Reshaping a helical minibinder against a TnsA endonuclease domain

A tryptophan on a loop marked one edge of the site, which ran on across a helical face and a pair of strands to the tail of the chain. The target was a TnsA endonuclease N-terminal domain-containing protein from Eubacteriales, and the binder was a 92-residue miniprotein. Every structure and binding outcome described here was computed, not measured.

Target sequence: MEKANLKAREYRFFSQKNQKMICLHSEQALAYARYLEDRLWVAAYEACVPLELTDQIDPWGIRPLYFKTAWVSDFHLVYTDGKQAVRELVRLEDLKKQAIIERLELSRRYWMGVAFSHPVEWKVEVVDYKKSL

Starting binder: DDDDDDDEEEEEEYLFALIRIFRDILLDLLEKIKENNPDDDDEEIEAMIKIVKNPDFVDEILKFVKEGGKDYDDVVEWFKKVYKKLASIEFQ

Backbone model:
């Protein structure tokens, strides 16, 4: 979970695929959720997926404070064929921020560890160029 | 304020992580372009996929960056230009 931050905007969205209200914290996440609703190959998804037991992740090159922070991945997907995926959303401009690179690296190391036991594909999605249909 | 920006070893780790992330983003975009244009004979896209898939890609780019005196911001701007060019093909 991102820290509760009163300046973070909440977007409430009813997911048809998940049959429940979900809470999102950016316009990019809202747009991506709508995109997932329209994908025939996506059966279900979860937003704001908490990372657990991050103290088992290789800490090299990541600030120690990051392992004491509660983090969430942006989306976990289940495809219609049962395969699983994680998607971390970025804007292209965010890549200039070293803090964003560290968070992405932490997420990558976490999900690669999970993938040894439970196959899951990890990818970064650049959301600046999503086409609206 | 974070004072780790002068640490050569730490800056090299950020460059390595950046190049790896960009490689994965770039490969995903190239594969999408190929899938969305299956009858397009684009030798340039196939050649780029082979280059990006090479196991040495990240280390070779890191070497060029270090030997060329490029900093982190130079690498980011180069990646953004490459991404925007390819994304315009896929996004069209």
């Amino acid at each position: 979970m991102e820290k509760a931050n009163l300046k973070a905007r909440e977007y409430r969205f009813f997911s048809q695929k998940n049959q429940k209200m979900i809470c999102l914290h950016s316009e990019q996440a809202l747009a991506y959720a709508r995109y997932l609703e329209d994908r025939l190959w996506v059966a279900a998804y979860e937003a704001c997926v908490p990372l657990e037991l991050t103290d088992q992740i290789d800490p090299w090159g990541i600030r120690p404070l990051y392992f004491k922070t509660a983090w969430v991945s942006d989306f976990h997907l289940v495809y219609t064929d049962g395969k699983q995926a994680v998607r971390e959303l970025v804007r292209l401009e965010d890549l200039k921020k070293q803090a964003i690179i560290e968070r992405l690296e932490l997420s990558r190391r976490y999900w690669m560890g999970v993938a040894f036991s439970h196959p899951v594909e990890w990818k970064v999605e650049v959301v600046d160029y999503k086409k609206s249909l | 304020d974070d004072d780790d920006d002068d640490d050569e070893e730490e800056e090299e780790e950020y460059l390595f992580a950046l190049i790896r992330i960009f490689r994965d983003i770039l490969l995903d975009l190239l594969e999408k372009i190929k899938e969305n244009n299956p009858d397009d004979d684009d030798e340039e896209i196939e050649a780029m996929i082979k280059i990006v898939k090479n196991p040495d890609f990240v280390d070779e780019i890191l070497k060029f960056v270090k030997e060329g005196g490029k900093d982190y911001d130079d690498v980011v701007e180069w990646f953004k230009k490459v991404y925007k060019k390819l994304a315009s093909i896929e996004f069209q």

In the starting model, the binder's first helix ran from the target's Trp60 past Ile101 and Leu104 to Val124 and Val126. Its fourth helix lay against the target's Leu92, Leu95, Lys96 and Tyr129. Each variant was made from the best design so far, called the parent. Replaced residues always belong to the binder, and the partners they touch belong to the target.

1. The first variant was Asp2Asn/Leu18Ile/Tyr72Trp/Tyr83Gly. Asp2 had grazed Arg63, and Leu18 had rested on Ile101. Tyr72 had lain against Lys96 and Gln98 and hydrogen-bonded to the backbone of Leu95, while Tyr83 had covered Leu92, Val126 and Tyr129. In summary, the prediction was a large setback. The binder could not be placed reliably, so there were no new contacts to read. Glycine removes a whole ring and tends to destabilize a helix, and tryptophan needs more room than tyrosine, but no single replacement could be blamed.

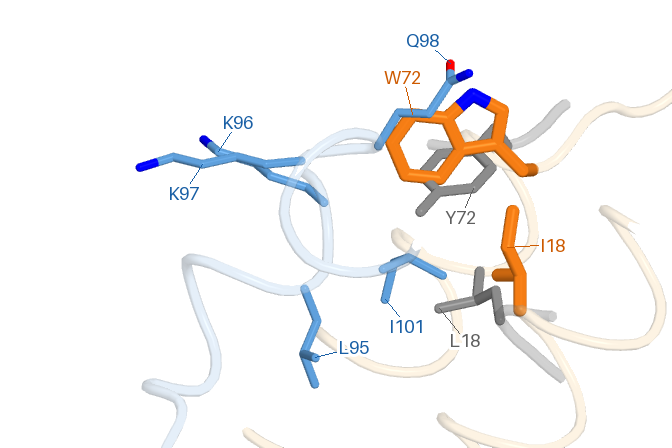
Tyr72Trp and Leu18Ile near target Leu95, Lys96, Gln98 and Ile101, with old side chains gray, new ones orange and target residues blue. The close-ups each come from a single predicted structure, whose polar contacts are dashed; the text counts only contacts that most of the models share.

2. Next came Tyr14Lys/Asp28His/Ser88Asp/Phe91Leu. Tyr14 had touched Gln98 and hydrogen-bonded to Glu102. Asp28 had formed a salt bridge with Lys123 but sat near the like charge of Glu125. Ser88 had no steady partner, and Phe91 had leaned on Tyr129. The bottom line was improved predicted binding, and this variant became the parent. Lys14 hydrogen-bonded to Gln98, His28 lay against Lys123 and hydrogen-bonded to Glu125, Asp88 hydrogen-bonded to Tyr129, and Leu91 moved onto Lys130. The binder's Phe16, Ile21 and Asp24 picked up Trp60, Glu105 and Trp122 respectively, although Tyr72 lost its backbone hydrogen bond. Trading a repulsion for a hydrogen bond at position 28 plausibly helped, but the credit belonged to the set.

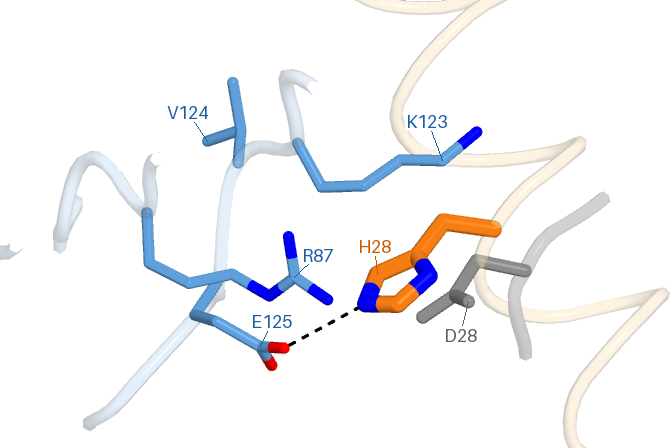
Asp28His with target Arg87, Lys123, Val124 and Glu125.

3. Tyr72Phe removed only the hydroxyl from the ring that lay on Lys96 and Gln98. The sequence containing it was predicted to bind more loosely than the parent. Phe72 kept Gln98 but exchanged Lys96 for Ile101, while the binder's Lys14 lost Gln98 and its Ile21 lost Ile101. The binder's Arg20 also came near the like charge of target Arg109. The hydroxyl may have held the ring in its more polar setting, keeping it from drifting toward a hydrophobic spot already served by the first helix.

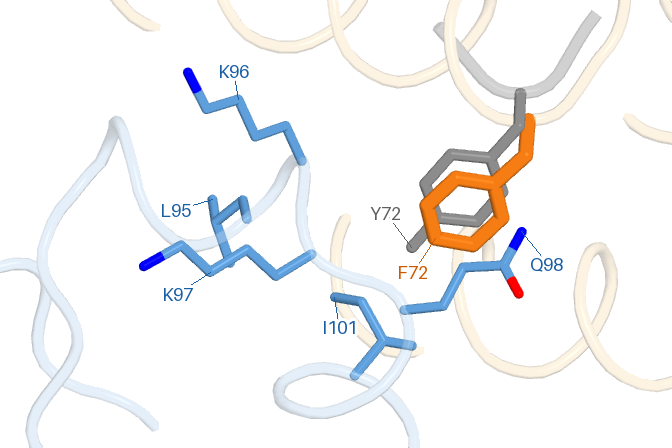
Tyr72Phe with target Leu95, Lys96, Gln98 and Ile101.

4. Glu46Ile altered a residue in the second helix that had no steady contact with the target. This mutant was classed as affinity-neutral by prediction, and the parent stayed. Isoleucine found no partner either, so even a switch from charged to hydrophobic seemed to matter little this far from the interface.

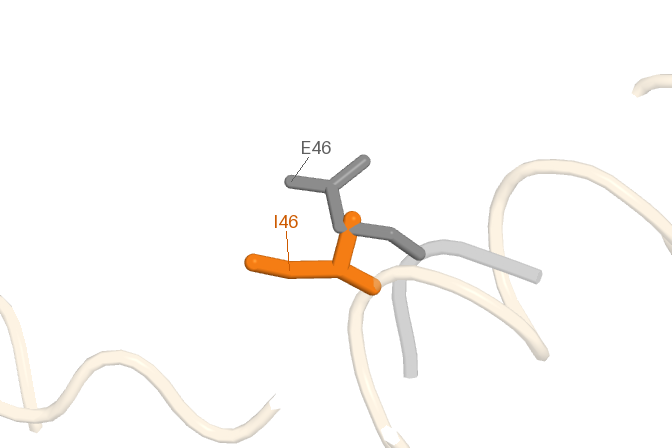
Glu46Ile, with no target residue near enough to be drawn.

5. In Glu13Gln/Phe16Met/Ile25Met/Val76Asp, two replacements faced the loop, where Glu13 had hydrogen-bonded to Trp60 and touched Gly61, and Phe16 had rested on Trp60. Ile25 had sat among Leu95, Val124 and Val126, and Val76 against Leu95 and Lys96. Swapping these in was expected to leave a far weaker binder. No dependable complex emerged. A carboxylate pressed against Leu95 would be costly to strip of water, which made Val76Asp a reasonable suspect, though it was never tested alone.

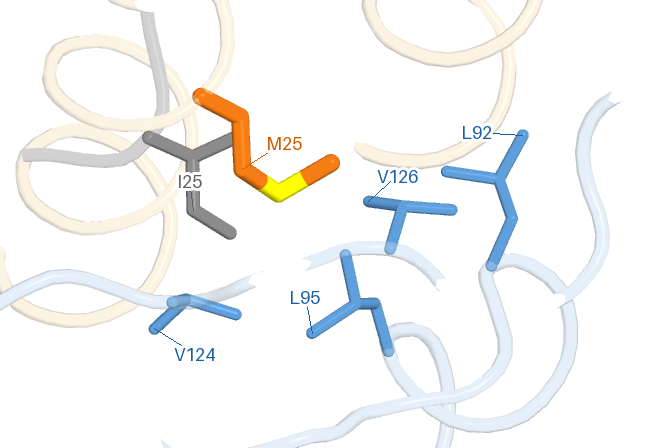
Ile25Met with target Leu92, Leu95, Val124 and Val126.

6. Tyr83Leu replaced the ring that spanned Leu92, Val126 and Tyr129. Its modelled effect on binding was detrimental. Leu83 only brushed Leu92, Leu95 and Tyr129, and the binder's Lys84 and Leu91 lost their packing on the target. New contacts with Tyr129 from the binder's Leu29 and Glu90 did not make up the loss. Hydrophobicity alone was apparently insufficient here, and the reach and flat face of a ring probably mattered.

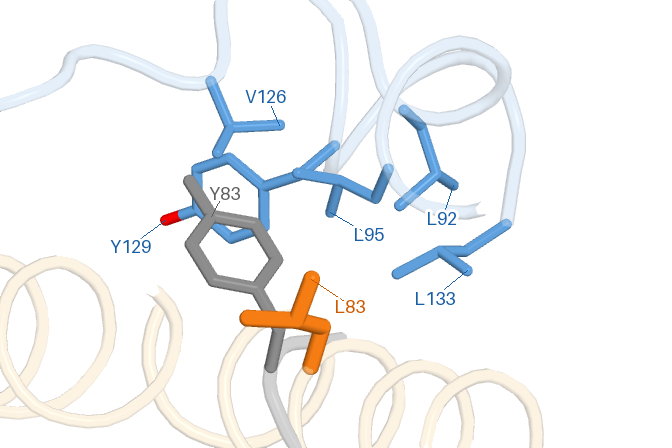
Tyr83Leu with target Leu92, Leu95, Val126 and Tyr129.

7. Glu13Asp/Lys14Arg/Lys80Leu/Tyr83Phe involved both interface helices. Glu13 and Lys14 had hydrogen-bonded to Trp60 and Gln98 respectively, Lys80 had lain on Leu92 with a salt bridge to Glu93, and Tyr83 had covered Leu92, Val126 and Tyr129. The predictions summed up to a neutral change, and the parent was retained. Asp13 and Arg14 preserved the hydrogen bonds, but the binder shifted, putting Leu80 on Leu95 and Lys96, and Phe83 on Leu92 and Leu95. The binder's Phe22 and Leu29 gained hydrophobic partners, while its Asp24 left Trp122. Gains and losses seemed to cancel, and in this company a ring without a hydroxyl was tolerated at position 83.

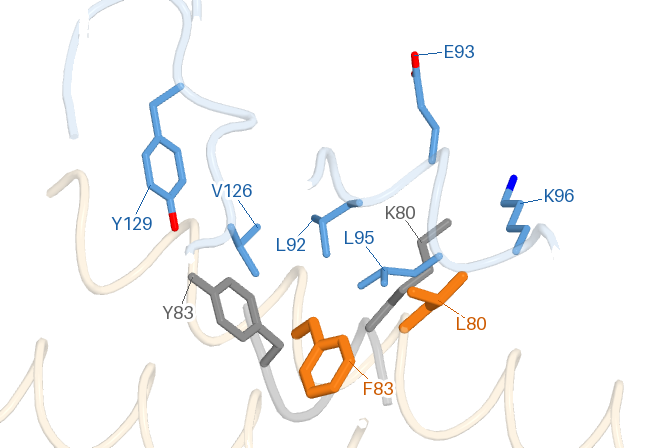
Tyr83Phe and Lys80Leu with target Leu92, Glu93, Leu95, Lys96, Val126 and Tyr129.

8. Glu13Tyr/Phe16Leu/Leu18Ile/Tyr72His changed both residues on Trp60, along with Leu18 on Ile101 and Tyr72 on Lys96 and Gln98. The result was poorer predicted binding. Tyr13 touched Trp60 and Gly61 without the hydrogen bond, Leu16 had no steady partner, and Ile18 still met Ile101. His72 kept only Lys96, and the binder's Lys14 lost its hydrogen bond to Gln98, as it had with Tyr72Phe. That recurrence suggested that Tyr72 helped organize the contacts around Gln98, although the looser hold on the loop could also have contributed.

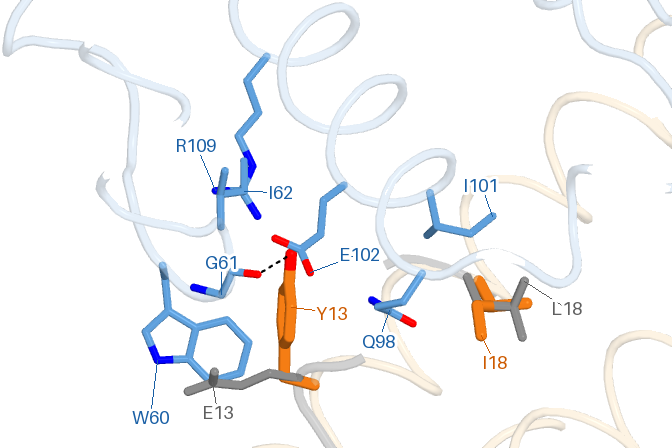
Glu13Tyr and Leu18Ile with target Trp60, Gly61, Gln98 and Ile101.

9. Asp24Glu added one methylene to an acidic side chain that lay on Trp122. This sequence was computed to bind much more tightly, and it became the new parent. Glu24 still lay on Trp122, while the binder's Ala17 gained Glu105 and its Leu91 gained Ser132. The longer chain may have fitted the indole better, and glutamate generally suits a helix better than aspartate does. These modest contact changes did not by themselves explain the size of the gain.

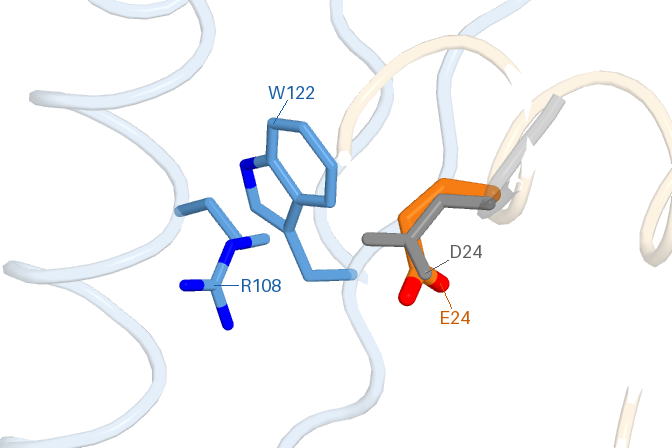
Asp24Glu with target Arg108 and Trp122.

10. Lys80Ile put a branched hydrocarbon in place of a lysine that, in the new parent, rested on Leu92. The predicted classification was affinity-neutral, so the lysine stayed. Ile80 touched Leu92 and Lys96, and the binder's Asp88 settled closer on Tyr129 and Lys130. However, its Ile25, Tyr72 and Val76 slipped off Val126, Lys96 and Leu95 respectively. The packing appeared to have been redistributed, with no clear need for a charge at position 80.

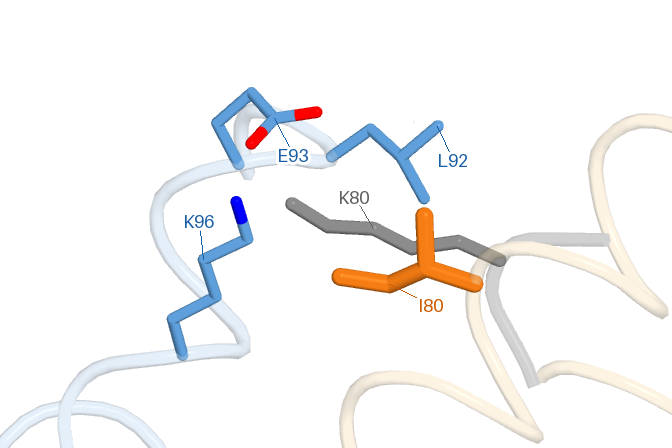
Lys80Ile with target Leu92, Glu93 and Lys96.

11. Glu9Asn removed a charge early in the first helix, at a position with no steady partner. Making this swap was expected to leave an about equally good binder, and it was not kept. Asn9 also stayed clear of the target, consistent with a position just outside the interface.

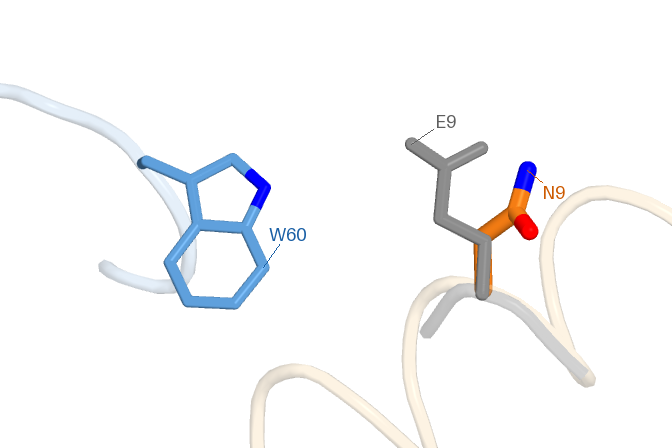
Glu9Asn with target Trp60.

12. Phe16Asn exchanged the ring resting on Trp60 for a small amide. The computed effect on binding was neutral, and the parent was unchanged. Asn16 still touched Trp60, though the binder's Arg20 and Leu91 lost their packing on Arg108 and Ser132. The meeting of two aromatic rings had evidently contributed less than its appearance suggested.

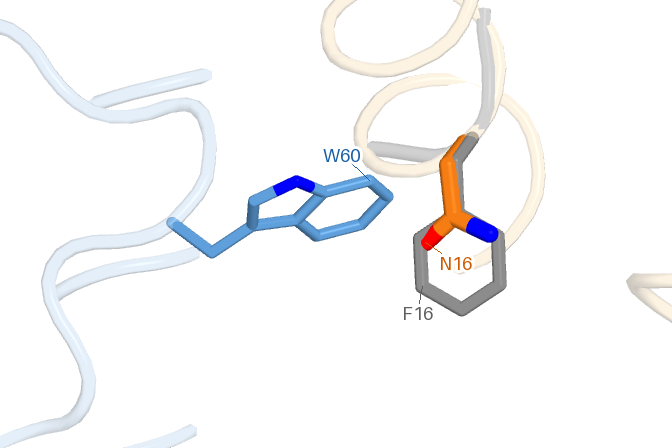
Phe16Asn with target Trp60.

13. Ala17Val/Ile21Lys/Ile25Leu/Tyr72Glu fell in the middle of the interface. Ala17 had touched Glu105, and Ile21 had nestled among Ile101, Leu104, Glu105 and Trp122. Ile25 had met Leu95, Val124 and Val126, and Tyr72 had met Lys96 and Gln98. Overall, this was a large predicted setback. The model gave no trustworthy placement of the binder. Burying a lysine in the largely hydrophobic seat of Ile21 was a likely cost, but the loss of Tyr72 and the other replacements could not be separated from it.

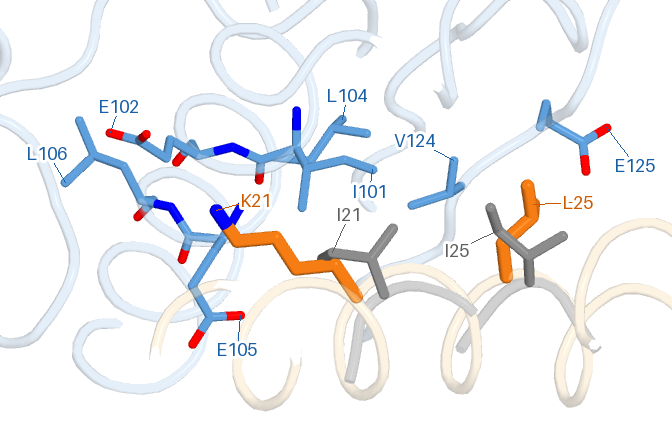
Ile21Lys and Ile25Leu, laid onto the earlier design's pose, with target Ile101, Leu104, Glu105 and Val124.

14. Glu9Ser/Tyr83Lys/Lys84Arg/Asp88His combined the unengaged position 9 with a cluster in the fourth helix. Tyr83 and Lys84 had both lain on Leu92 and Tyr129, with Tyr83 also reaching Val126. Asp88 had a hydrogen bond to Tyr129 and a salt bridge to Lys130. The prediction came down to far poorer binding. Lys83 touched only Leu133, Arg84 and His88 had no steady partners, and Ser9 merely skimmed Trp60. The binder's Ile25 and His28 also lost Val126 and Lys123. The cluster's release of Leu92 and Tyr129 probably outweighed some added contact at the Trp60 loop.

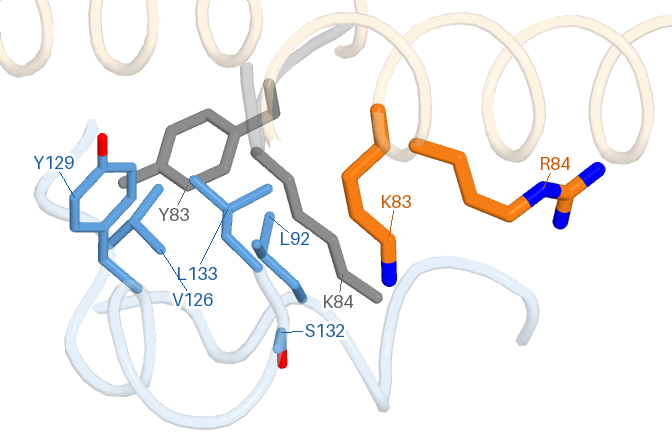
Tyr83Lys and Lys84Arg with target Leu92, Val126, Tyr129 and Leu133.

15. In Phe16Ala/Ile25Glu/Tyr72Phe/Glu90Ala, the old residues had touched Trp60, the Leu95, Val124 and Val126 patch, the Lys96 and Gln98 pair, and, faintly, Ser132, in that order. The sequence carrying these replacements was predicted to bind much more loosely. The binder shifted, neither alanine held a contact, and Phe72 extended to Ile101, which the binder's Ile21 again lost. Glu25 kept only Val126 and came near the like charge of Glu125. An acid on that hydrophobic patch plausibly compounded the penalty already seen for Tyr72Phe alone.

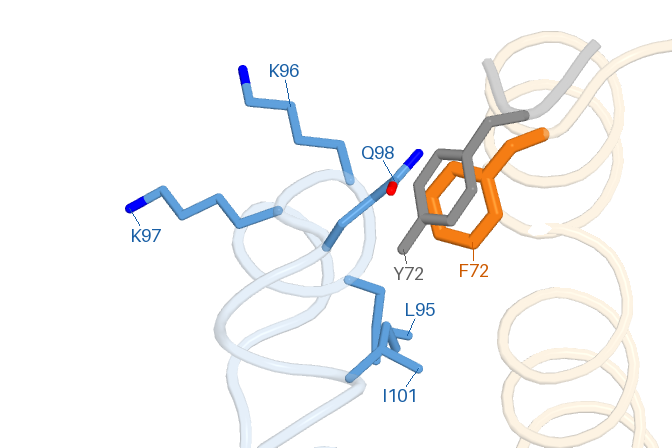
Tyr72Phe with target Leu95, Lys96, Gln98 and Ile101.

16. Phe79Tyr added a hydroxyl to a fourth-helix ring that had no steady target contact. The replacement was modelled as affinity-reducing and was not kept. Tyr79 gained no partner, and the binder's Val76 lost Leu95. The hydroxyl may have disturbed the packing that positioned this helix, though the contacts gave little evidence for a mechanism.

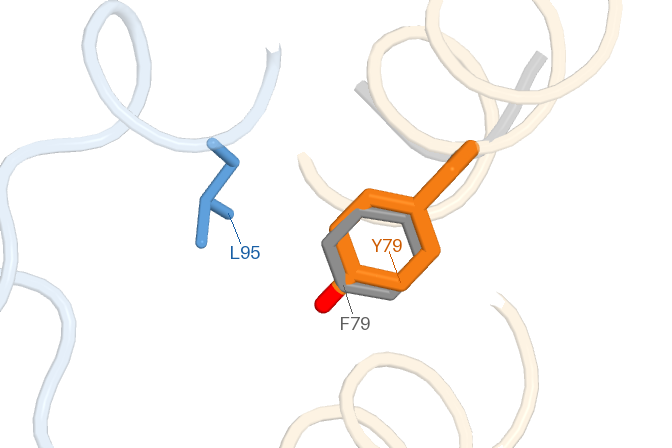
Phe79Tyr with target Leu95.

The best design was variant 9, which carried Tyr14Lys/Asp24Glu/Asp28His/Ser88Asp/Phe91Leu. It was predicted to bind far better than the starting design, with a confidently modelled interface.

Final binder: DDDDDDDEEEEEEKLFALIRIFREILLHLLEKIKENNPDDDDEEIEAMIKIVKNPDFVDEILKFVKEGGKDYDDVVEWFKKVYKKLADIELQ

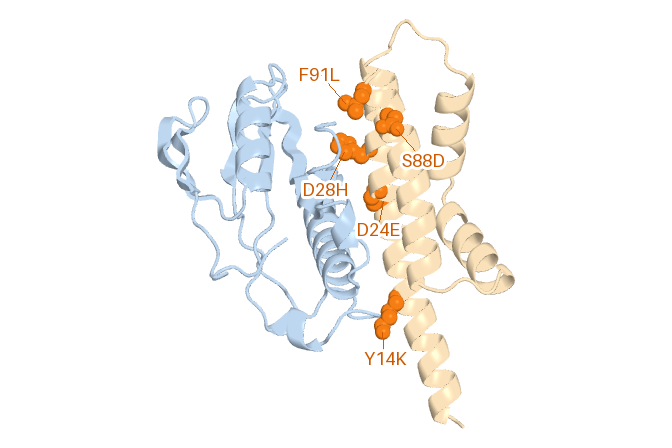
The final complex, with the target pale blue, the binder pale orange and side chains that differ from the start as orange spheres.

The predictions favored a hydrophobic center, with the binder's Leu18, Ile21, Ile25 and Val76 covering the target's Leu95, Ile101, Leu104, Val124 and Val126. Around it they favored tyrosine at binder position 72 against Lys96 and Gln98, an aromatic ring at 83 over Leu92, and phenylalanine at 79 behind the interface. Glutamate at 24, lying on Trp122, gave the clearest gain from a single replacement.

At the rim, the preferred design paired binder Glu13 with Trp60, Lys14 with Gln98, His28 and Lys32 with Glu125, Glu31 with Lys123, and Asp88 with Tyr129 and Lys130, although none of these was tested alone. Binder positions 9, 16, 46 and 80 each tolerated a replacement. The predictions argued against replacing Tyr72, giving up the ring at 83 or adding a hydroxyl at 79. They also argued against charges at 21, 25 or 76, though that evidence came only from combined replacements.